The starting design was a nanobody against a bacterial nitrogen regulatory protein of the P-II family. All structures and outcomes described here came from computational predictions of the binding interface, and none was measured.

Target sequence: MDLIKLEIIISNLYLERLIEKLEGSGVQGYTAVEISRGKGLKQGEQLSEGLLPTSNNTLIFTICDASKTSDIISNIQPFLQERGGKLITYKIEYASGLSS

Starting nanobody: QVQLVESGGGLVQPGGSLRLSCAASGSTFSKYYHGWYRQAPGKQRELVAHISKRGITYYADSVKGRFTISRDNAKNTVYLQMNSLKPEDTAVYYCNEEHDSDYPPSPNPDDPYSSWGQGTQVTVSS

Co-folded model of the target and the binder:
Amino acid sequence: MDLIKLEIIISNLYLERLIEKLEGSGVQGYTAVEISRGKGLKQGEQLSEGLLPTSNNTLIFTICDASKTSDIISNIQPFLQERGGKLITYKIEYASGLSS
Amino acid sequence: QVQLVESGGGLVQPGGSLRLSCAASGSTFSKYYHGWYRQAPGKQRELVAHISKRGITYYADSVKGRFTISRDNAKNTVYLQMNSLKPEDTAVYYCNEEHDSDYPPSPNPDDPYSSWGQGTQVTVSS
Repeated sequence: MDLIKLEIIISNLYLERLIEKLEGSGVQGYTAVEISRGKGLKQGEQLSEGLLPTSNNTLIFTICDASKTSDIISNIQPFLQERGGKLITYKIEYASGLSS
Repeated sequence: QVQLVESGGGLVQPGGSLRLSCAASGSTFSKYYHGWYRQAPGKQRELVAHISKRGITYYADSVKGRFTISRDNAKNTVYLQMNSLKPEDTAVYYCNEEHDSDYPPSPNPDDPYSSWGQGTQVTVSS
């Protein structure tokens, strides 16, 4: 079984909408982790002081069958592109604890 | 006929705290996203804090770490706890209910996909 990890970084402002799109694409499980700090290449470092922009971002990931990743990506990529979301895919060498 | 009523504004010294409340009626509160926006004289209305149907929060950089948005679905109320207040936080604060979650949040008071309260004044003296 070929498994792919889809890892997405997105603003909290859009996270629930992304979750709805993932579920609509057949994704049944995900893990979300709130990001306390981050820096984008185009926007420079964002600091959590005064009036400077701060990170309101979440890393969310799901592990799915490689045969389904193209459909999932096509469903979410336009949404991510409009909203500055970032998507990385990883091939999974080994996983346990899934689906049980 | 959605109605949103803000309360809890007032005059406070720098470093002080206020808690704003926004009571909603005329809608199924738990179905919608809510936000707090503010508008200072001569400035555009800006998003301060946002909360999704599931409670996912977002904060403007200028308030992160100082303000907390929360919701109580049983009371149809959204709150903004404002700590460590600064003179630049002085503004009229508006609560908002978004009726179409597929659209990005908008500060436009004429947006047909949102309902707005009348606002509550917050003044931080210095």

Residues are numbered sequentially along each chain, without an antibody numbering scheme. The nanobody sat mainly against a target helix. In CDR1, Tyr33 packed on target Glu16 and Arg17. In CDR2, Ser52, Lys53 and Arg54 gathered around target Glu16, with salt bridges extending to Glu20 and Glu23, while the binder's His50, Ile56 and Tyr58 covered the area around target Asn12 and Leu13. In CDR3, Glu98 paired with target Arg17.

## Mutant 1

The binder's Lys53 was changed to Arg and Ile56 to Val. Lys53 had touched target Glu16 and paired with Glu20, and Ile56 had packed on target Asn12, Leu15 and Glu16. The predicted effect on binding was favorable, and this mutant became the baseline.

In a shifted pose, Arg53 kept the salt bridge, Val56 packed only on target Glu16, and Tyr33 reached target Glu20. The smaller valine may have let the loop resettle, but neither substitution was tested alone.

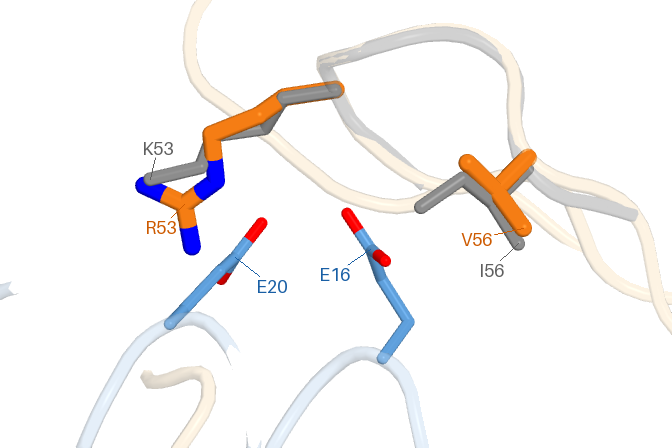
Lys53 to Arg and Ile56 to Val near target Glu16 and Glu20, with the old binder laid onto the new pose, old side chains gray, new ones orange and target residues blue. The close-ups each come from a single predicted structure, whose polar contacts are dashed; the discussion ignores those that don't recur across predictions.

## Mutant 2

This mutant combined His50 to Glu, Arg54 to Ile and Tyr58 to Gln. His50 had grazed target Leu13 and Arg17, Arg54 had paired with target Glu16 and Glu23, and Tyr58 had rested on target Asn12 and Leu13. Predicted binding went sharply downward.

No reliable pose emerged. Losing both a positive charge and an aromatic surface plausibly contributed.

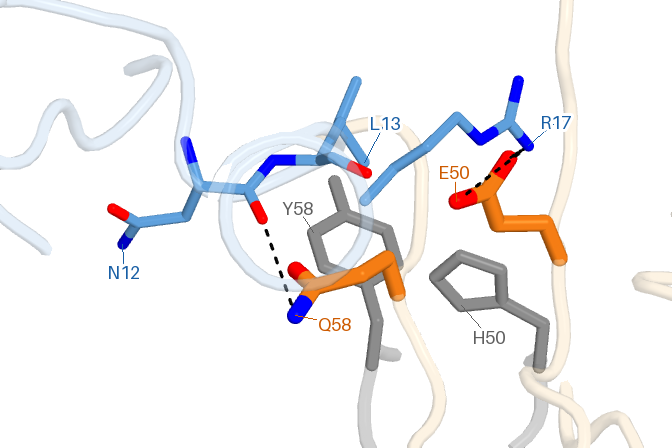
Tyr58 to Gln and His50 to Glu, with target Asn12, Leu13 and Arg17.

## Mutant 3

Arg53 to His and Glu98 to Trp replaced the partners of target Glu20 and Arg17, respectively. The prediction was a large setback.

The complex could not be modelled with confidence. Histidine is mostly neutral and tryptophan uncharged, so both salt bridges were probably forfeited.

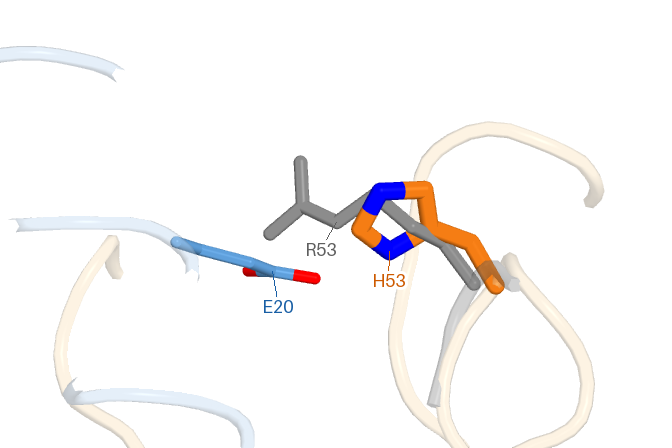
Arg53 to His beside target Glu20, with the mutant laid onto the earlier pose.

## Mutant 4

Tyr58 to Glu came with Pro105 to Glu and Asn108 to Gly. Only Tyr58 had made steady contact, with target Asn12 and Leu13. Predicted binding was greatly diminished.

The nanobody found no dependable placement. A carboxylate would suit the leucine poorly, though altered CDR3 flexibility could also have mattered.

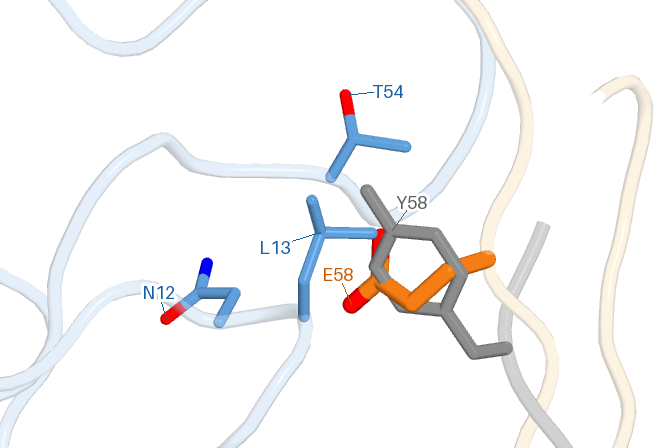
Tyr58 to Glu, with target Asn12, Leu13 and Thr54.

## Mutant 5

The substitutions were Thr28 to Ile, Pro109 to Ser and Asp111 to Asn, all at positions without steady target contact. The computed effect was favorable, and all were carried into the baseline.

The new residues also stayed clear of the target, and Tyr33 lost its packing on target Glu16. The contacts did not explain the gain.

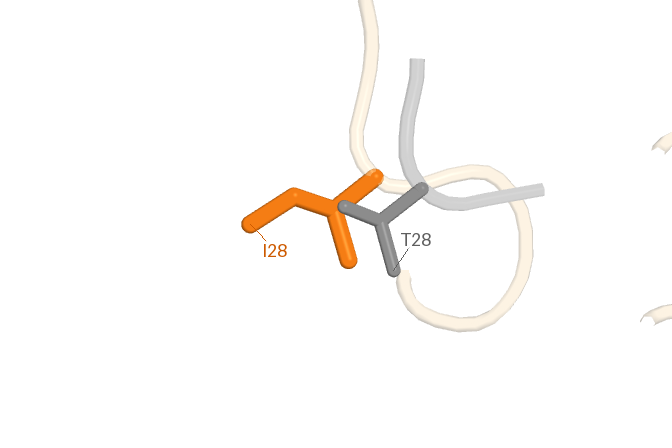
Thr28 to Ile, with no target residue close enough to draw.

## Mutant 6

His50 to Val was paired with Tyr103 to Lys. His50 had lightly touched target Leu13 and Arg17, and Tyr103 had skimmed target Glu82 and Arg83. Predicted binding moved upward, making this the baseline.

Val50 kept the same faint contacts and Lys103 brushed only target Arg83. However, Tyr33 regained target Glu16, and the binder's Asp102 now packed on target Phe79. The benefit may have come indirectly, through better seating of these other residues.

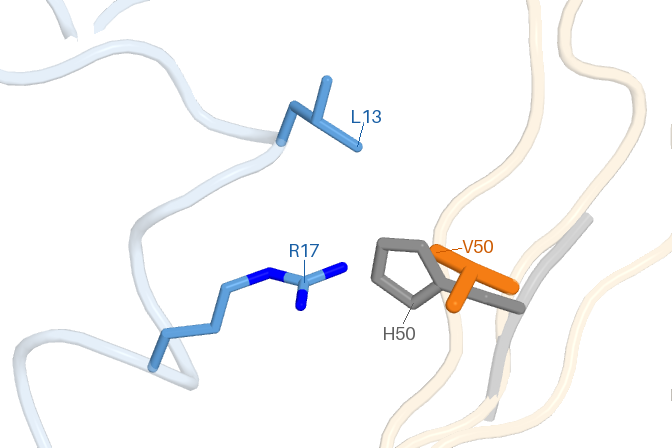
His50 to Val, with target Leu13 and Arg17.

## Mutant 7

Tyr33 became Gly and Tyr58 became Trp. Tyr33 had lain across target Glu16, Arg17 and Glu20, hydrogen bonding to the last, while Tyr58 had covered target Asn12 and Leu13. The result was a major predicted setback.

No convincing pose was found. Glycine would leave a central gap, and tryptophan might have fitted the neighboring patch poorly.

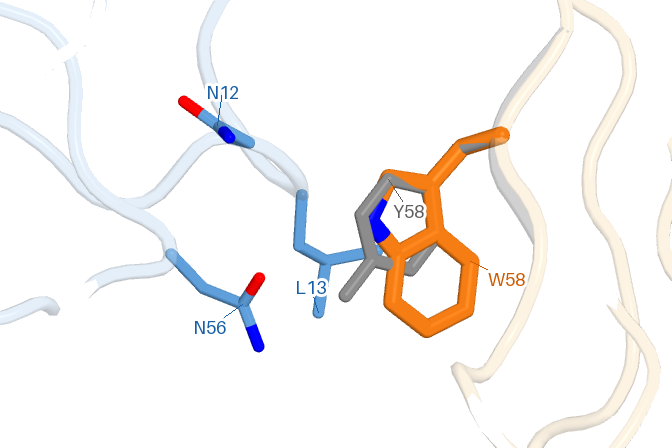
Tyr58 to Trp near target Asn12, Leu13 and Asn56, with the mutant laid onto the earlier pose.

## Mutant 8

Arg53 went to Leu and Arg54 to Lys. In the baseline, Arg53 had paired with target Glu20, and Arg54 with target Glu16, Glu20 and Glu23. Modelled binding was strongly diminished.

The placement became uncertain. Leucine cannot form a salt bridge, and lysine probably could not span the glutamates as arginine's broad guanidinium group did.

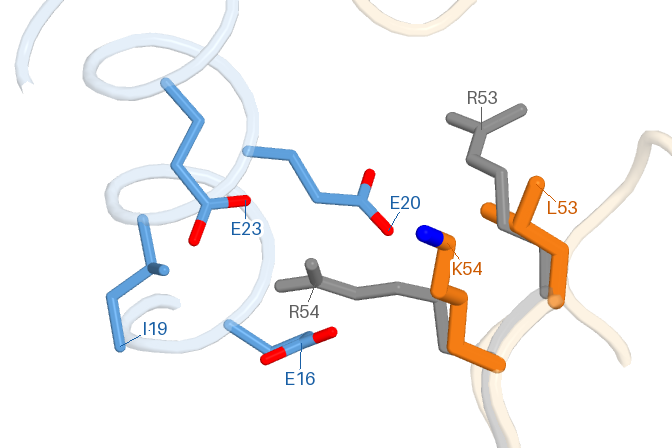
Arg53 to Leu and Arg54 to Lys, laid onto the earlier pose, with target Glu16, Ile19, Glu20 and Glu23.

## Mutant 9

Arg53 to Ile and Val56 to Leu altered residues that had engaged target Glu20 and Glu16, respectively. The predicted effect was highly unfavorable.

The nanobody shifted, putting Ile53 on target Glu16 and Leu56 on target Asn12, Leu15 and Glu34. Tyr33 and Arg54 both let go of target Glu20. The added packing apparently could not replace that polar network.

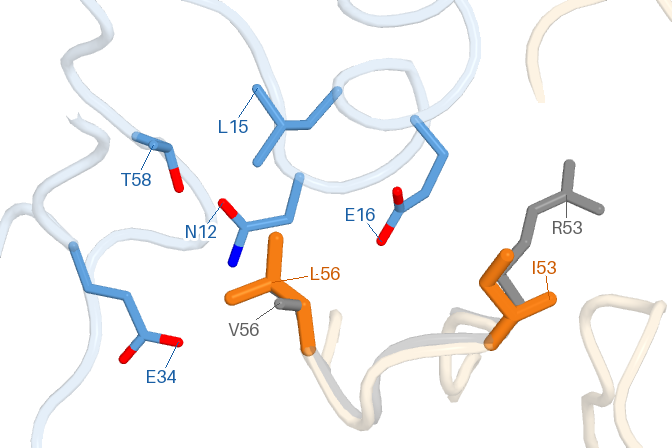
Arg53 to Ile and Val56 to Leu, with the old binder laid onto the new pose and target Asn12, Leu15, Glu16, Glu34 and Thr58 drawn.

## Mutant 10

Tyr33 to Phe was joined by Tyr58 to Ile. The former tyrosine had spanned target Glu16, Arg17 and Glu20, and the latter target Asn12 and Leu13. Computed binding fell steeply.

Phe33 kept the packing but lacked the hydroxyl that bonded to target Glu20, and Ile58 reached only target Leu13. As the pose moved, CDR3 gained target Glu82 but lost contacts with Arg17 and Phe79. Either substitution could have been responsible.

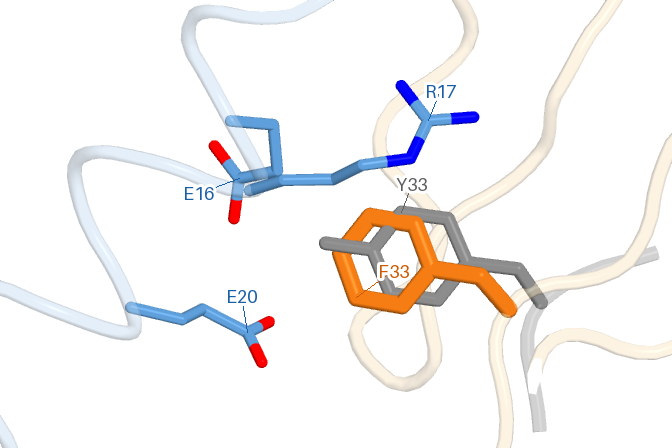
Tyr33 to Phe, with target Glu16, Arg17 and Glu20.

## Mutant 11

Arg53 to Thr and Arg54 to Gly replaced the arginines facing target Glu16, Glu20 and Glu23. This was a severe setback in the prediction.

No trustworthy pose remained, probably because these short, neutral residues offered the acidic patch neither charge nor reach.

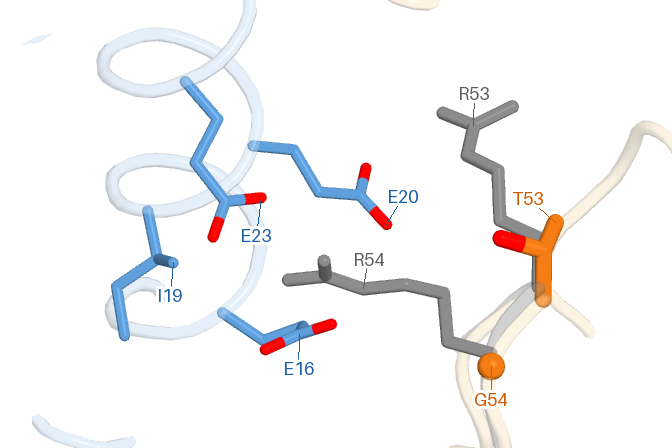
Arg53 to Thr and Arg54 to Gly, laid onto the earlier pose, with target Glu16, Ile19, Glu20 and Glu23.

## Mutant 12

The substitutions were Arg53 to Gln, Arg54 to Lys and Pro104 to Gln. The arginines had held the target's glutamate patch, and Pro104 had packed on target Tyr14, Arg17 and Arg83. Expected binding was much diminished.

In a displaced pose, Gln53 hydrogen bonded to target Glu20 and Lys54 paired only with target Glu16. Gln104 bonded to target Tyr14 and the Glu82 backbone, but nearby Ser101 and Asp102 lost contacts. The new hydrogen bonds seemed a poor exchange for the salt bridges.

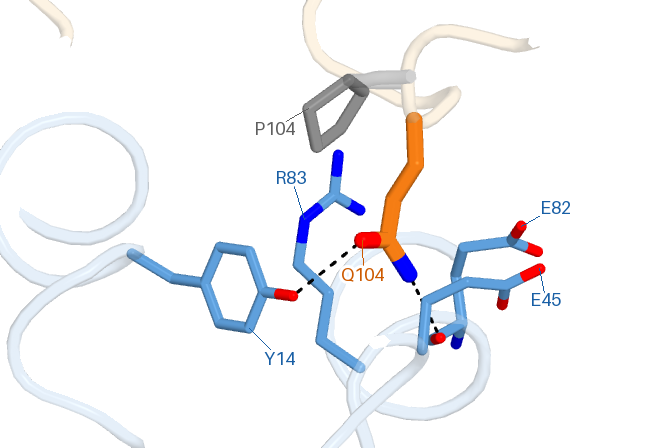
Pro104 to Gln near target Tyr14, Glu45, Glu82 and Arg83, with the old binder laid onto the new pose.

## Mutant 13

Tyr33 was changed to Thr and Arg53 back to Lys. Both had contacted target Glu20, and Tyr33 had also covered target Glu16 and Arg17. The modelled effect was strongly unfavorable.

Thr33 made no steady contact. Lys53 kept its salt bridge, but the pose shifted and Arg54 lost target Glu20 and Glu23. The tyrosine ring may have helped position CDR2, although its role was not isolated.

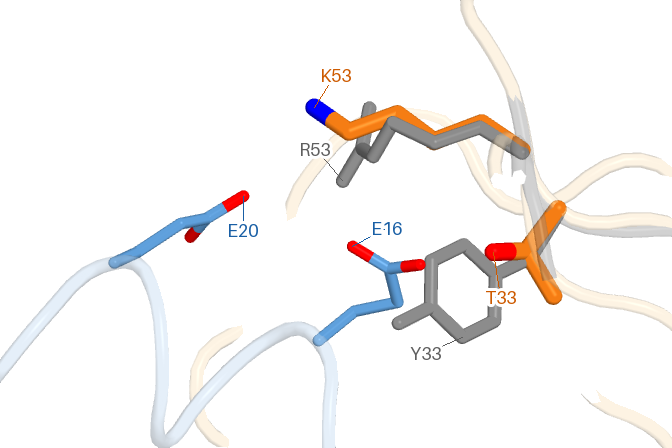
Tyr33 to Thr and Arg53 to Lys near target Glu16 and Glu20, with the old binder laid onto the new pose.

## Mutant 14

Arg54 to His accompanied Tyr58 to Trp. Arg54 had bridged target Glu16, Glu20 and Glu23, and Tyr58 had lain on target Asn12 and Leu13. Predicted binding dropped a long way.

His54 reached only target Glu16, and Trp58 packed on target Leu13 and Asn56. The nanobody shifted and Tyr33 lost target Glu20, suggesting again that packing elsewhere could not compensate for leaving the acidic patch.

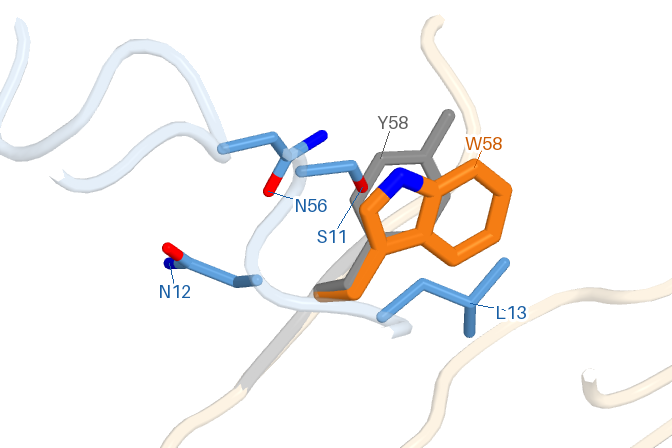
Tyr58 to Trp near target Ser11, Asn12, Leu13 and Asn56, with the old binder laid onto the new pose.

## Mutant 15

Arg53 and Arg54, partners of the target glutamates, each became Lys, while Tyr58, on target Asn12 and Leu13, became Gln. The computed outcome was a large setback.

The pose was unresolved despite the conserved charge. Arginine's shape, the aromatic ring or both may have been needed.

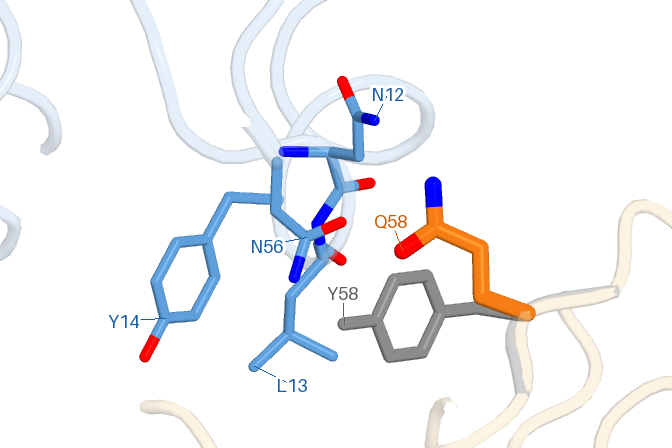
Tyr58 to Gln, laid onto the earlier pose, with target Asn12, Leu13, Tyr14 and Asn56.

## Mutant 16

Val56 to Ile was combined with Pro104 to Gln. Val56 had packed on target Glu16, and Pro104 on target Tyr14, Arg17 and Arg83. Predicted binding was diminished.

Ile56 kept the valine's contact, but Gln104 only grazed target Arg83, and Asp102 left target Phe79. Proline's rigid ring may have held this stretch of CDR3 in place, though an effect of Ile56 was not excluded.

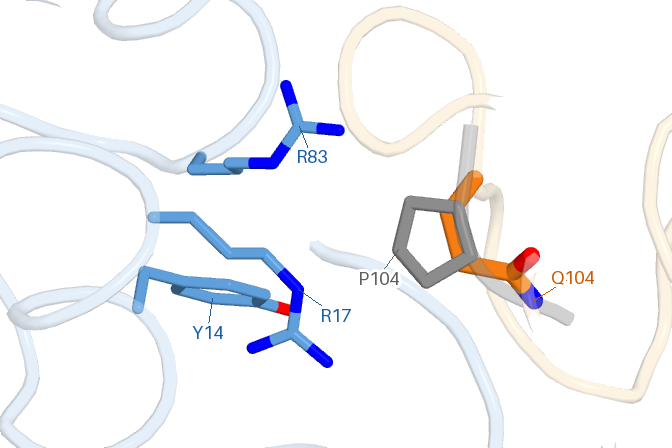
Pro104 to Gln, with target Tyr14, Arg17 and Arg83.

## What the predictions favored

The best design was mutant 6, which carried Ile28, Val50, Arg53, Val56, Lys103, Ser109 and Asn111. It was predicted to bind far better than the start, with a moderately confident interface.

Final nanobody: QVQLVESGGGLVQPGGSLRLSCAASGSIFSKYYHGWYRQAPGKQRELVAVISRRGVTYYADSVKGRFTISRDNAKNTVYLQMNSLKPEDTAVYYCNEEHDSDKPPSPNSDNPYSSWGQGTQVTVSS

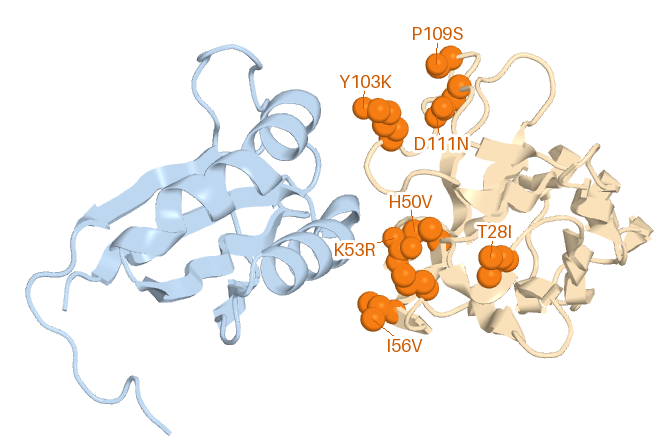
The final complex, with the target pale blue, the binder pale orange and side chains that differ from the start as orange spheres.

Because substitutions always came in groups, the preference at each position was an inference. The predictions favored long, positive side chains, best of all arginine, at binder positions 53 and 54, facing target Glu16, Glu20 and Glu23. They favored Tyr33 across the same helix, with its hydroxyl bonded to target Glu20, a compact Val56 on target Glu16, and Tyr58 over target Asn12 and Leu13.

The target's basic residues were met by acidic ones, with binder Glu98 on Arg17 and binder Asp102 on Lys21. Asp102 also packed on target Phe79, and Pro104 supplied a rigid nonpolar surface for target Tyr14, Arg17 and Arg83.

The predictions disfavored mutants that neutralized or shortened the arginines, replaced either interface tyrosine or Pro104, or traded the hold on target Glu20 for packing elsewhere. Gains came with conservative CDR2 substitutions and with changes at positions that touched the target lightly or not at all.